A tryptophan, with a second one a helical turn away, marks one end of this site on penicillin amidase from Prochlorococcus. From there a largely helical surface runs past small and hydrophobic residues to a charged patch. Every verdict on binding below comes from a prediction, and the structures too are computed rather than measured.

The target sequence: MIRSLLLLQLILTSLPVDARPELGVEENKENSTEITRDTEMINLGRDIGWIDATCSWFGWGHLSLENTKTSISVITEEIEKEHGADMYAWVIERTAKRYPSCKLGLPSL

The starting minibinder, our first working design: DDEDDDEDEDERALRYLYMGHFPPEAAEPVLRRLAKADPPEAEKIISQAAAKTKFSSEEERFDFYYFYFFFYAFFQLRRLLKRLNQ

This is the structural model for those sequences.
């Protein structure tokens, strides 16, 4: 019970709270918010979910570093392409903080 | 275990995750289907569940997709690891 609440809290706290959609709409004009915002959230949820799952299995010693690097490199390249360099950097820094062992498998900034 | 002898390994992996997390009751039927889905089917399952959900914010929408795709990826990686260990 407590571990699942802590995991969910960690997931929620690792989101860009400062970049909430409502705040982004009001102040961050760089985010196109109407149709592309909804698709953006779907794609981010998918991509970050896969990264976190990969780092979980790597941290438990079940994935090789090579497989971890390859998987994360593919996903983060798509994040940079779809969401830009700032989101790319944020995802890498966020992942290194949540999964310290996975830092070895992350691309260099 | 003998009480539910038709339980497969994917269902046991889901129960293992529940021991640490206990996801909401509404999530369990979706997670059970995701444990057996290929990628196109998983996207349909998650999209159908999302269509039945009223989101209060884009953050809540992100959390929804993140939650289901995280567990889907978790199950897919477990299957891959099992094949590699054969």

The binder lays its fourth helix along the site, with E58 and R61 at the charged end, aromatic residues through the middle, and F74, L77, R78 and L81 around the target's W57. All replacements are in the binder.

According to the prediction, the G20W, Y66W, F74V mutant binds far worse than the working design. No reliable pose emerges. Y66 donated or accepted a hydrogen bond at the target's D52 and F74 lay against its W57 and W60, so losing the hydroxyl or the broad ring could matter. G20 had no steady contact.

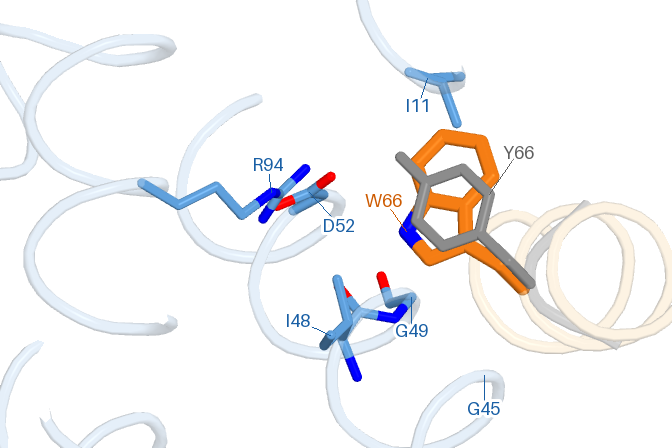
Y66W near the target's I48, G49 and D52, with the old side chain gray, the new one orange and target residues blue. Dashes in these pictures mark polar contacts in a single prediction; some don't hold up in repeat predictions, and the text doesn't count them.

Against the target, H21N, E58L, Y66T, A73Y performs far worse in the model. Its placement is uncertain. Threonine is probably too short to reach the target's D52, leucine cannot keep the salt bridge to its R37, and tyrosine adds bulk where A73 met its W50.

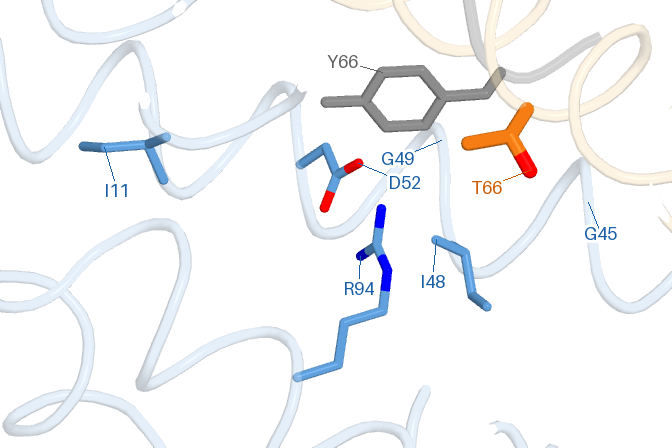
Y66T with the target's G45, I48, G49 and D52.

For Y65E, F74L, L81A, the computed call is far worse. The model cannot settle on a complex. All three replacements take away hydrophobic surface that had covered the target, at I42, at W57 and W60, and at W57 and H62 respectively.

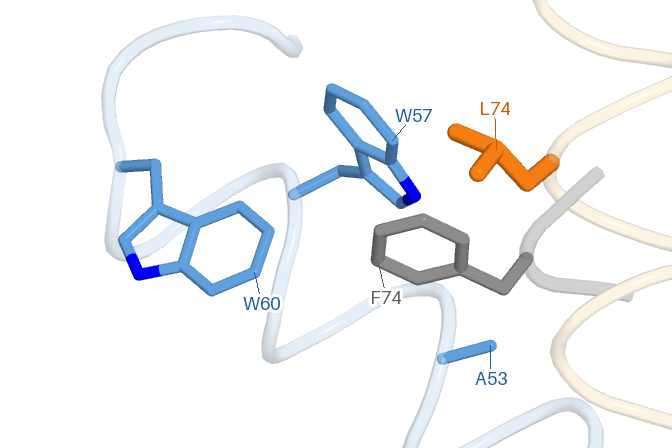
F74L beside the target's A53, W57 and W60.

Introduced into the binder, F22L, E58I and R78L give a predicted affinity that is badly compromised. F22 had no steady contact, while E58 paired with the target's R37 and R78 leaned on its W57. Without a trustworthy pose, I cannot apportion the loss.

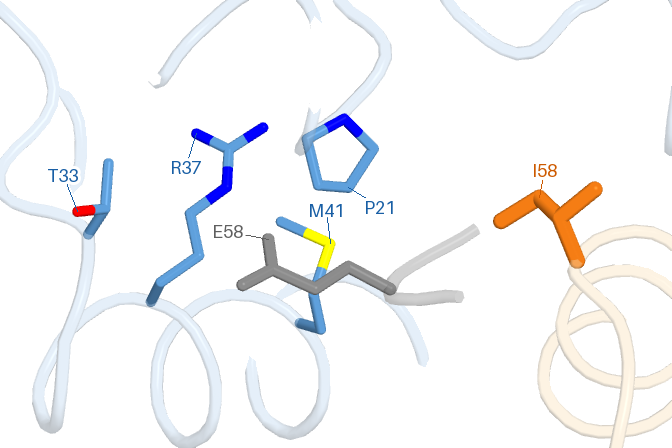
E58I near the target's R37 and M41.

The modelled interface for E58L, R61Y, R78E is likely far worse than the working design's. No convincing arrangement is found. The mutant gives up the salt bridges to both R37 and D38 on the target, and puts a carboxylate where arginine met its W57, whose ring generally prefers a cation.

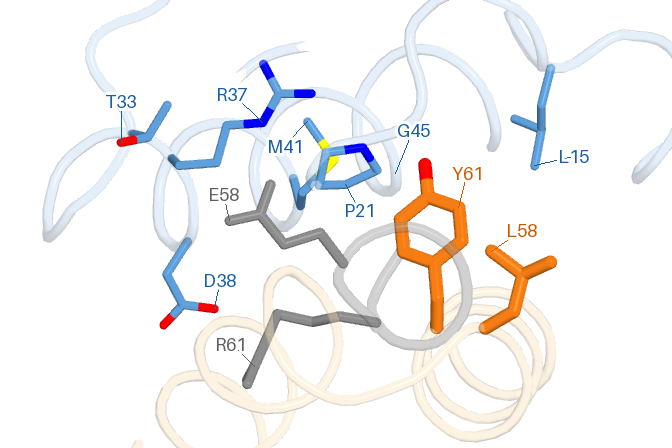
E58L and R61Y with the target's R37, D38 and M41.

R61K, R78M and L81A together weaken predicted binding. Lysine keeps the salt bridge to the target's D38, and methionine still rests on its W57. A81, however, loses hold of the target's W57 and H62, and as the binder shifts, F74 loses its backbone hydrogen bond to that tryptophan. Thinner packing at this end is a plausible cause.

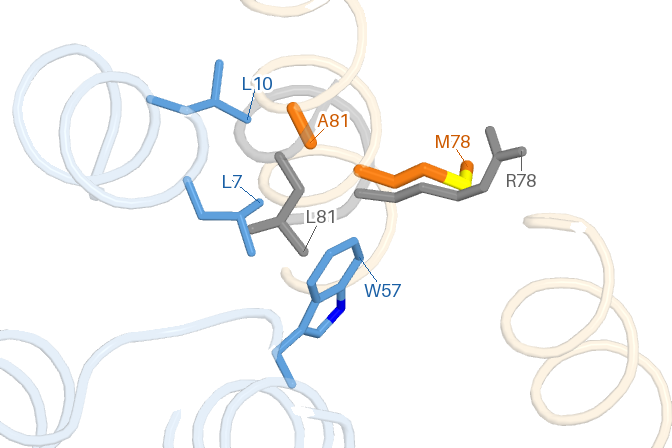
L81A and R78M near the target's W57.

The prediction has E59D, Y65D, F67Y, F69K binding far worse. It yields no dependable pose. Positions 59 and 67 were marginal, but aspartate replaces a ring on the target's I42, and lysine brings a positive charge toward its R46. Either could be costly.

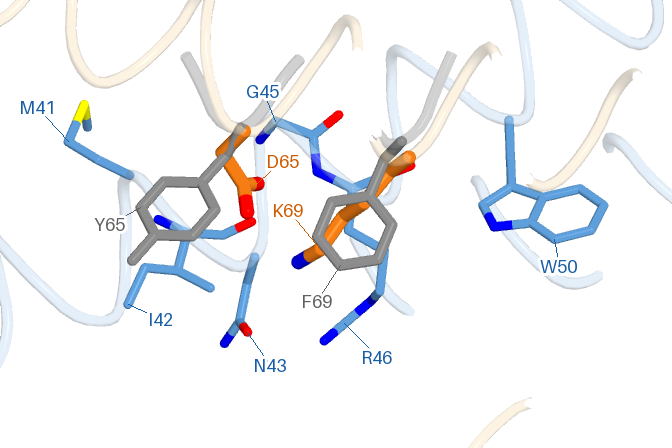
F69K and Y65D with the target's I42, G45 and R46.

E58N, F67H, F70I also performs far worse computationally. Asparagine gives up the ion pair with the target's R37, and branched isoleucine replaces a ring that lay over its G49, D52 and A53. The docking is too uncertain to show which matters.

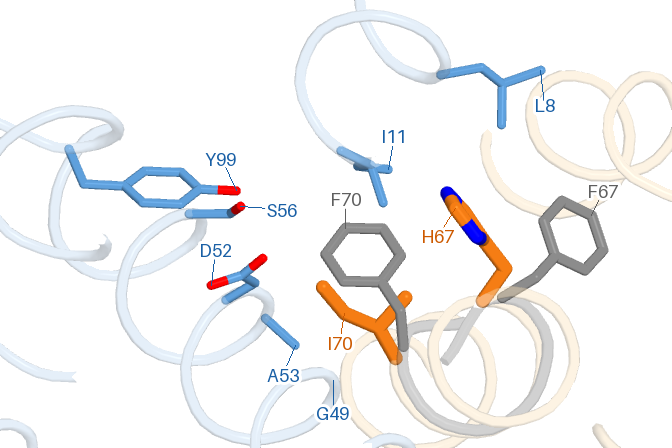
F70I and F67H near the target's G49, D52 and A53.

With H21F, E58P, Y66V, L81S, the predicted verdict is worse. In a shifted pose, V66 touches the target's G45 and I48 but no longer reaches D52. P58 merely grazes the target's M41, S81 keeps W57 but loses H62, and F21 stays clear. The F74 backbone hydrogen bond also goes, so the grip appears to loosen all along the helix.

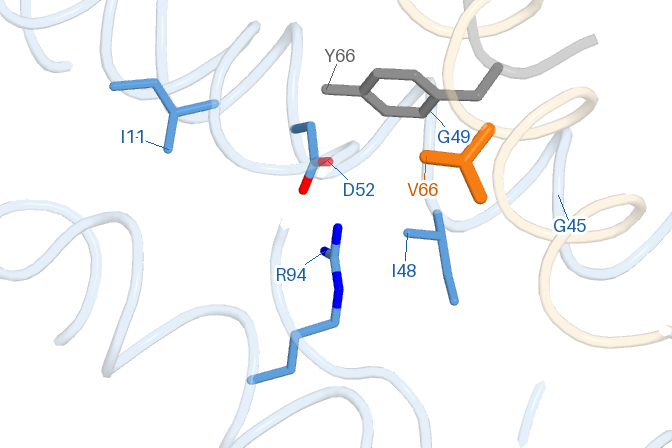
Y66V with the target's G45, I48, G49 and D52.

Built into the binder, F22L, Y66I and F69L sharply reduce the expected affinity. No pose is credible. Two rings that covered the target from R46 to D52 become aliphatic, and the hydroxyl at 66 goes, suggesting that hydrophobicity alone is not enough here.

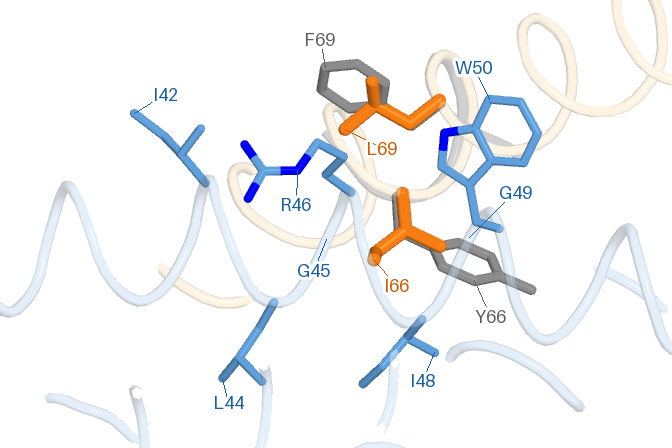
Y66I and F69L beside the target's R46, I48, G49 and W50.

The computed interface for E43R, E58L, L77Y is likely better than the working design's. L77 touched the target's W50, A53 and W57; tyrosine keeps W57, reaches P16 and L63, and hydrogen-bonds to T54, as suits a long ring with a polar tip. R43, whose predecessor only brushed the target's R46, lies on its L23. L58 still contacts the target's R37 and M41, so that salt bridge is dispensable here.

The binder shifts, bringing P39 onto the target's A19 and Y65 onto its L23 and G45, while the F74 backbone hydrogen bond is lost. I suspect the new tyrosine helps, though nothing isolates it. All three replacements enter the working design.

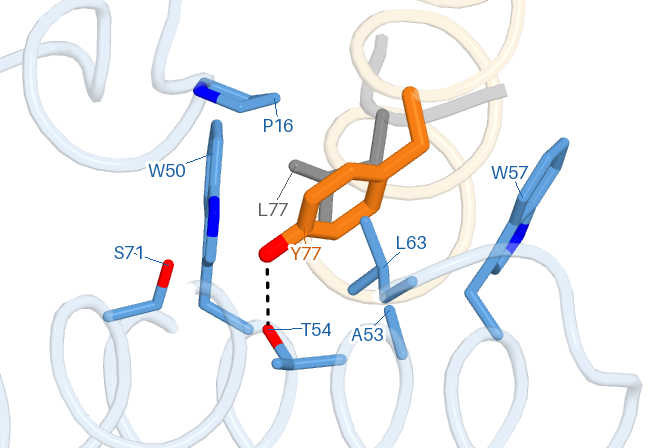
L77Y among the target's P16, T54, W57 and L63.

Y66V, F69N and L84A are predicted to weaken binding relative to this new working design. The binder adopts a different pose. Valine again misses the target's D52, and N69 touches its G45 and R46, where phenylalanine had spanned P21, L23, R46 and W50. Position 84 has no steady contact either way.

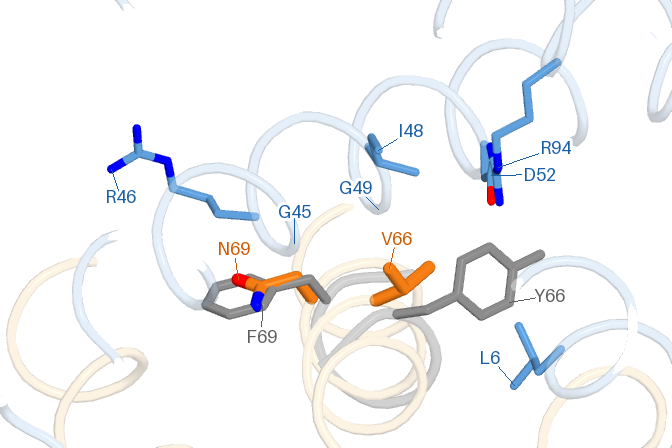
Y66V and F69N with the target's G45, R46, I48 and D52.

According to the model, E41A, F69M, A73D, R83H binds far worse. It finds no firm placement. E41 and R83 were not steadily engaged, so I would look to the lost ring at 69 or to aspartate at 73, which would press a charge against the target's W50.

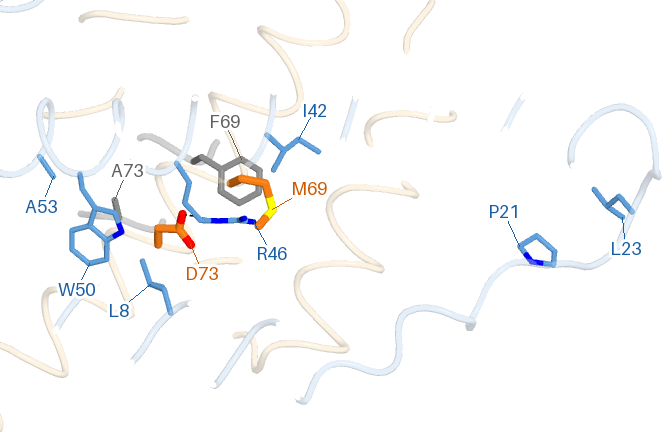
F69M and A73D near the target's R46, W50 and A53.

Against the target, A42D, S47A, F70M, A73F fares far worse in the prediction. Its position is unresolved. A42 and S47 hardly touched the target, and methionine removes the ring over its G49 and A53. Phenylalanine at 73 may crowd the target's W50, as tyrosine may have earlier.

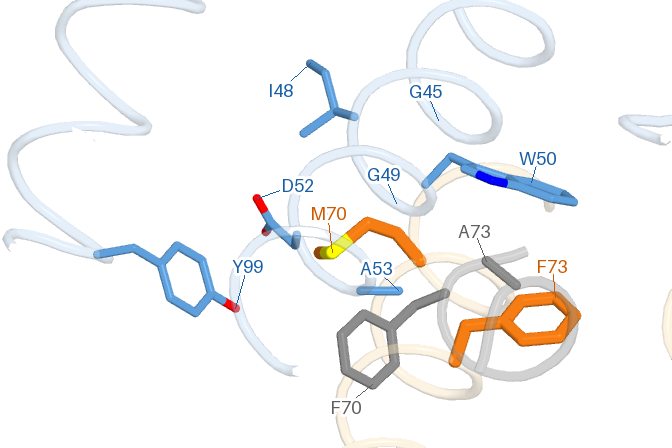
F70M and A73F with the target's G49, W50 and A53.

For E9A, R43Q, F69E, the modelled call is far worse. No clear complex forms. E9 was away from the interface, but R43 and F69 both lay on the target's L23, and the shorter polar replacements may leave it uncovered.

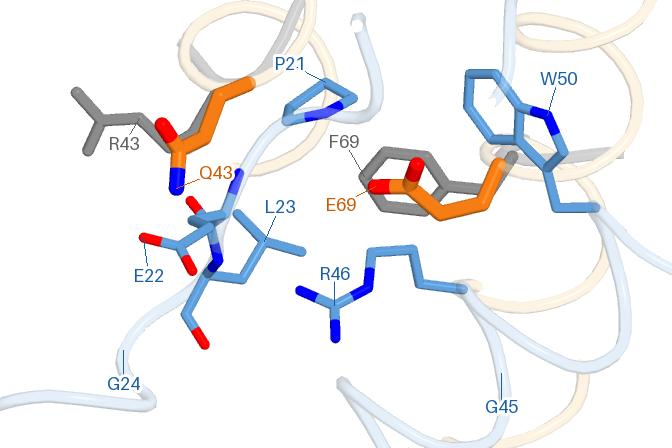
F69E and R43Q near the target's P21, L23 and R46.

Introduced together, F69E, F74Y, Q76M and R78I leave the computed affinity severely compromised. Yet E69 forms a salt bridge with the target's R46 and a hydrogen bond to its W50, Y74 bonds to its S56, M76 trades its P16 for L15, and I78 keeps its W57. The shifted pose, though, puts R43 near the target's like-charged R46, and neither position 65 nor 69 still covers its L23. Those costs, plus desolvating the glutamate, may outweigh the new bonds.

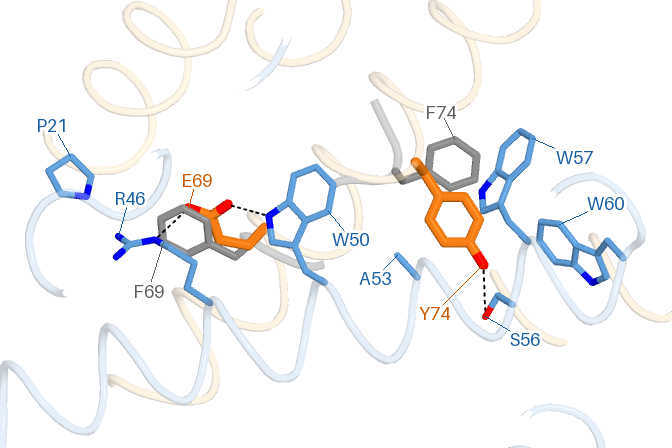
F69E and F74Y with the target's R46, W50, S56 and W57.

The predicted interface for R43Y, F62D, Y66R, F74I is likely far worse than the working design's. The pose cannot be trusted. F62 sat against the target's M41, L44, G45 and I48, an unwelcoming place for aspartate, and the rings at 66 and 74 disappear too.

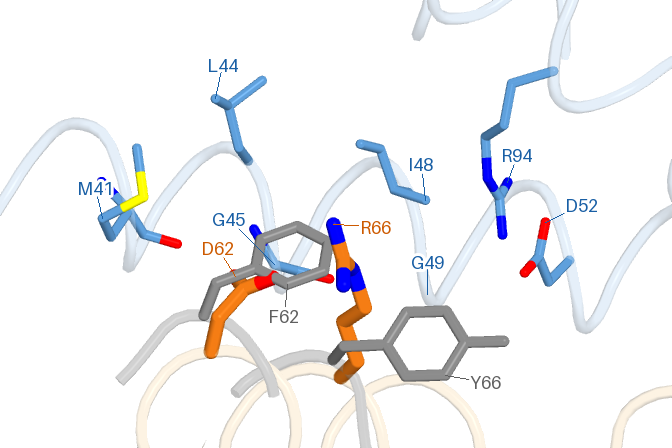
Y66R and F62D with the target's M41, L44, I48 and D52.

R61K, D63E, F69N and F70Q together strengthen predicted binding. K61 preserves the salt bridge to the target's D38, and E63 has no steady partner. N69 keeps only the target's R46, and Q70 its G49 and A53, so both cover less than the rings did. With a shift in pose, R43 hydrogen-bonds to the target's E22 backbone, and F74 and Y77 gain its A53. Better seating may explain the gain, but R61K and F69N each appeared in a weaker mutant, and no single replacement can take the credit. All four are kept.

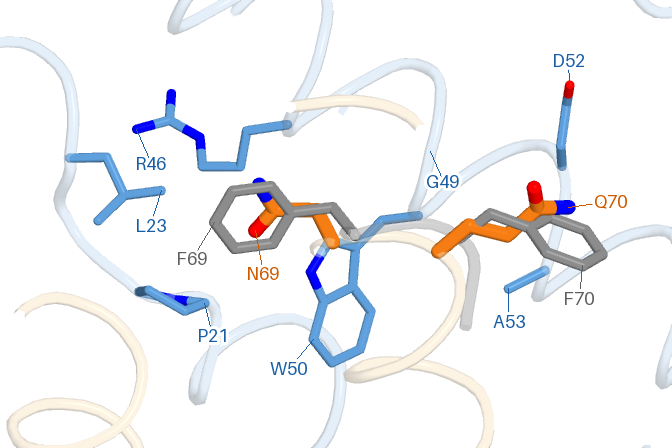
F69N and F70Q with the target's R46, G49, W50 and A53.

This mutant is the best overall, predicted to bind far better than the start and with a confidently modelled interface. It carries E43R, E58L, R61K, D63E, F69N, F70Q and L77Y.

Its sequence: DDEDDDEDEDERALRYLYMGHFPPEAAEPVLRRLAKADPPEARKIISQAAAKTKFSSLEEKFEFYYFYNQFYAFFQYRRLLKRLNQ

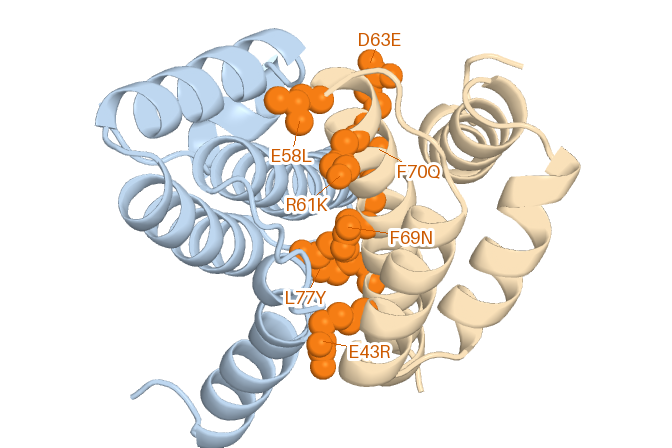
The final complex, with the target pale blue, the binder pale orange and side chains that differ from the start as orange spheres.

The predictions favor a helix with aromatic residues at both the target's hydrophobic patch and its tryptophan end. That means F62 on the target's M41, L44 and I48, Y65 on its I42, Y66 reaching its D52, F74 on its W57 and W60, and Y77 bonding to its T54. The binder's R78 and L81 complete the packing on that W57, and a small A73 fits against the target's W50. At the edges, the models favor a cation at 61 for the target's D38 and arginine at 43 for its E22 and E26. Leucine serves at 58, and neutral amides can serve at 69 and 70.

They disfavor charges at 62, 65 and 69, bulk or charge at 73, smaller residues at 81, and replacing Y66 or F74. Since every mutant changed several positions at once, these preferences are inferred from combinations.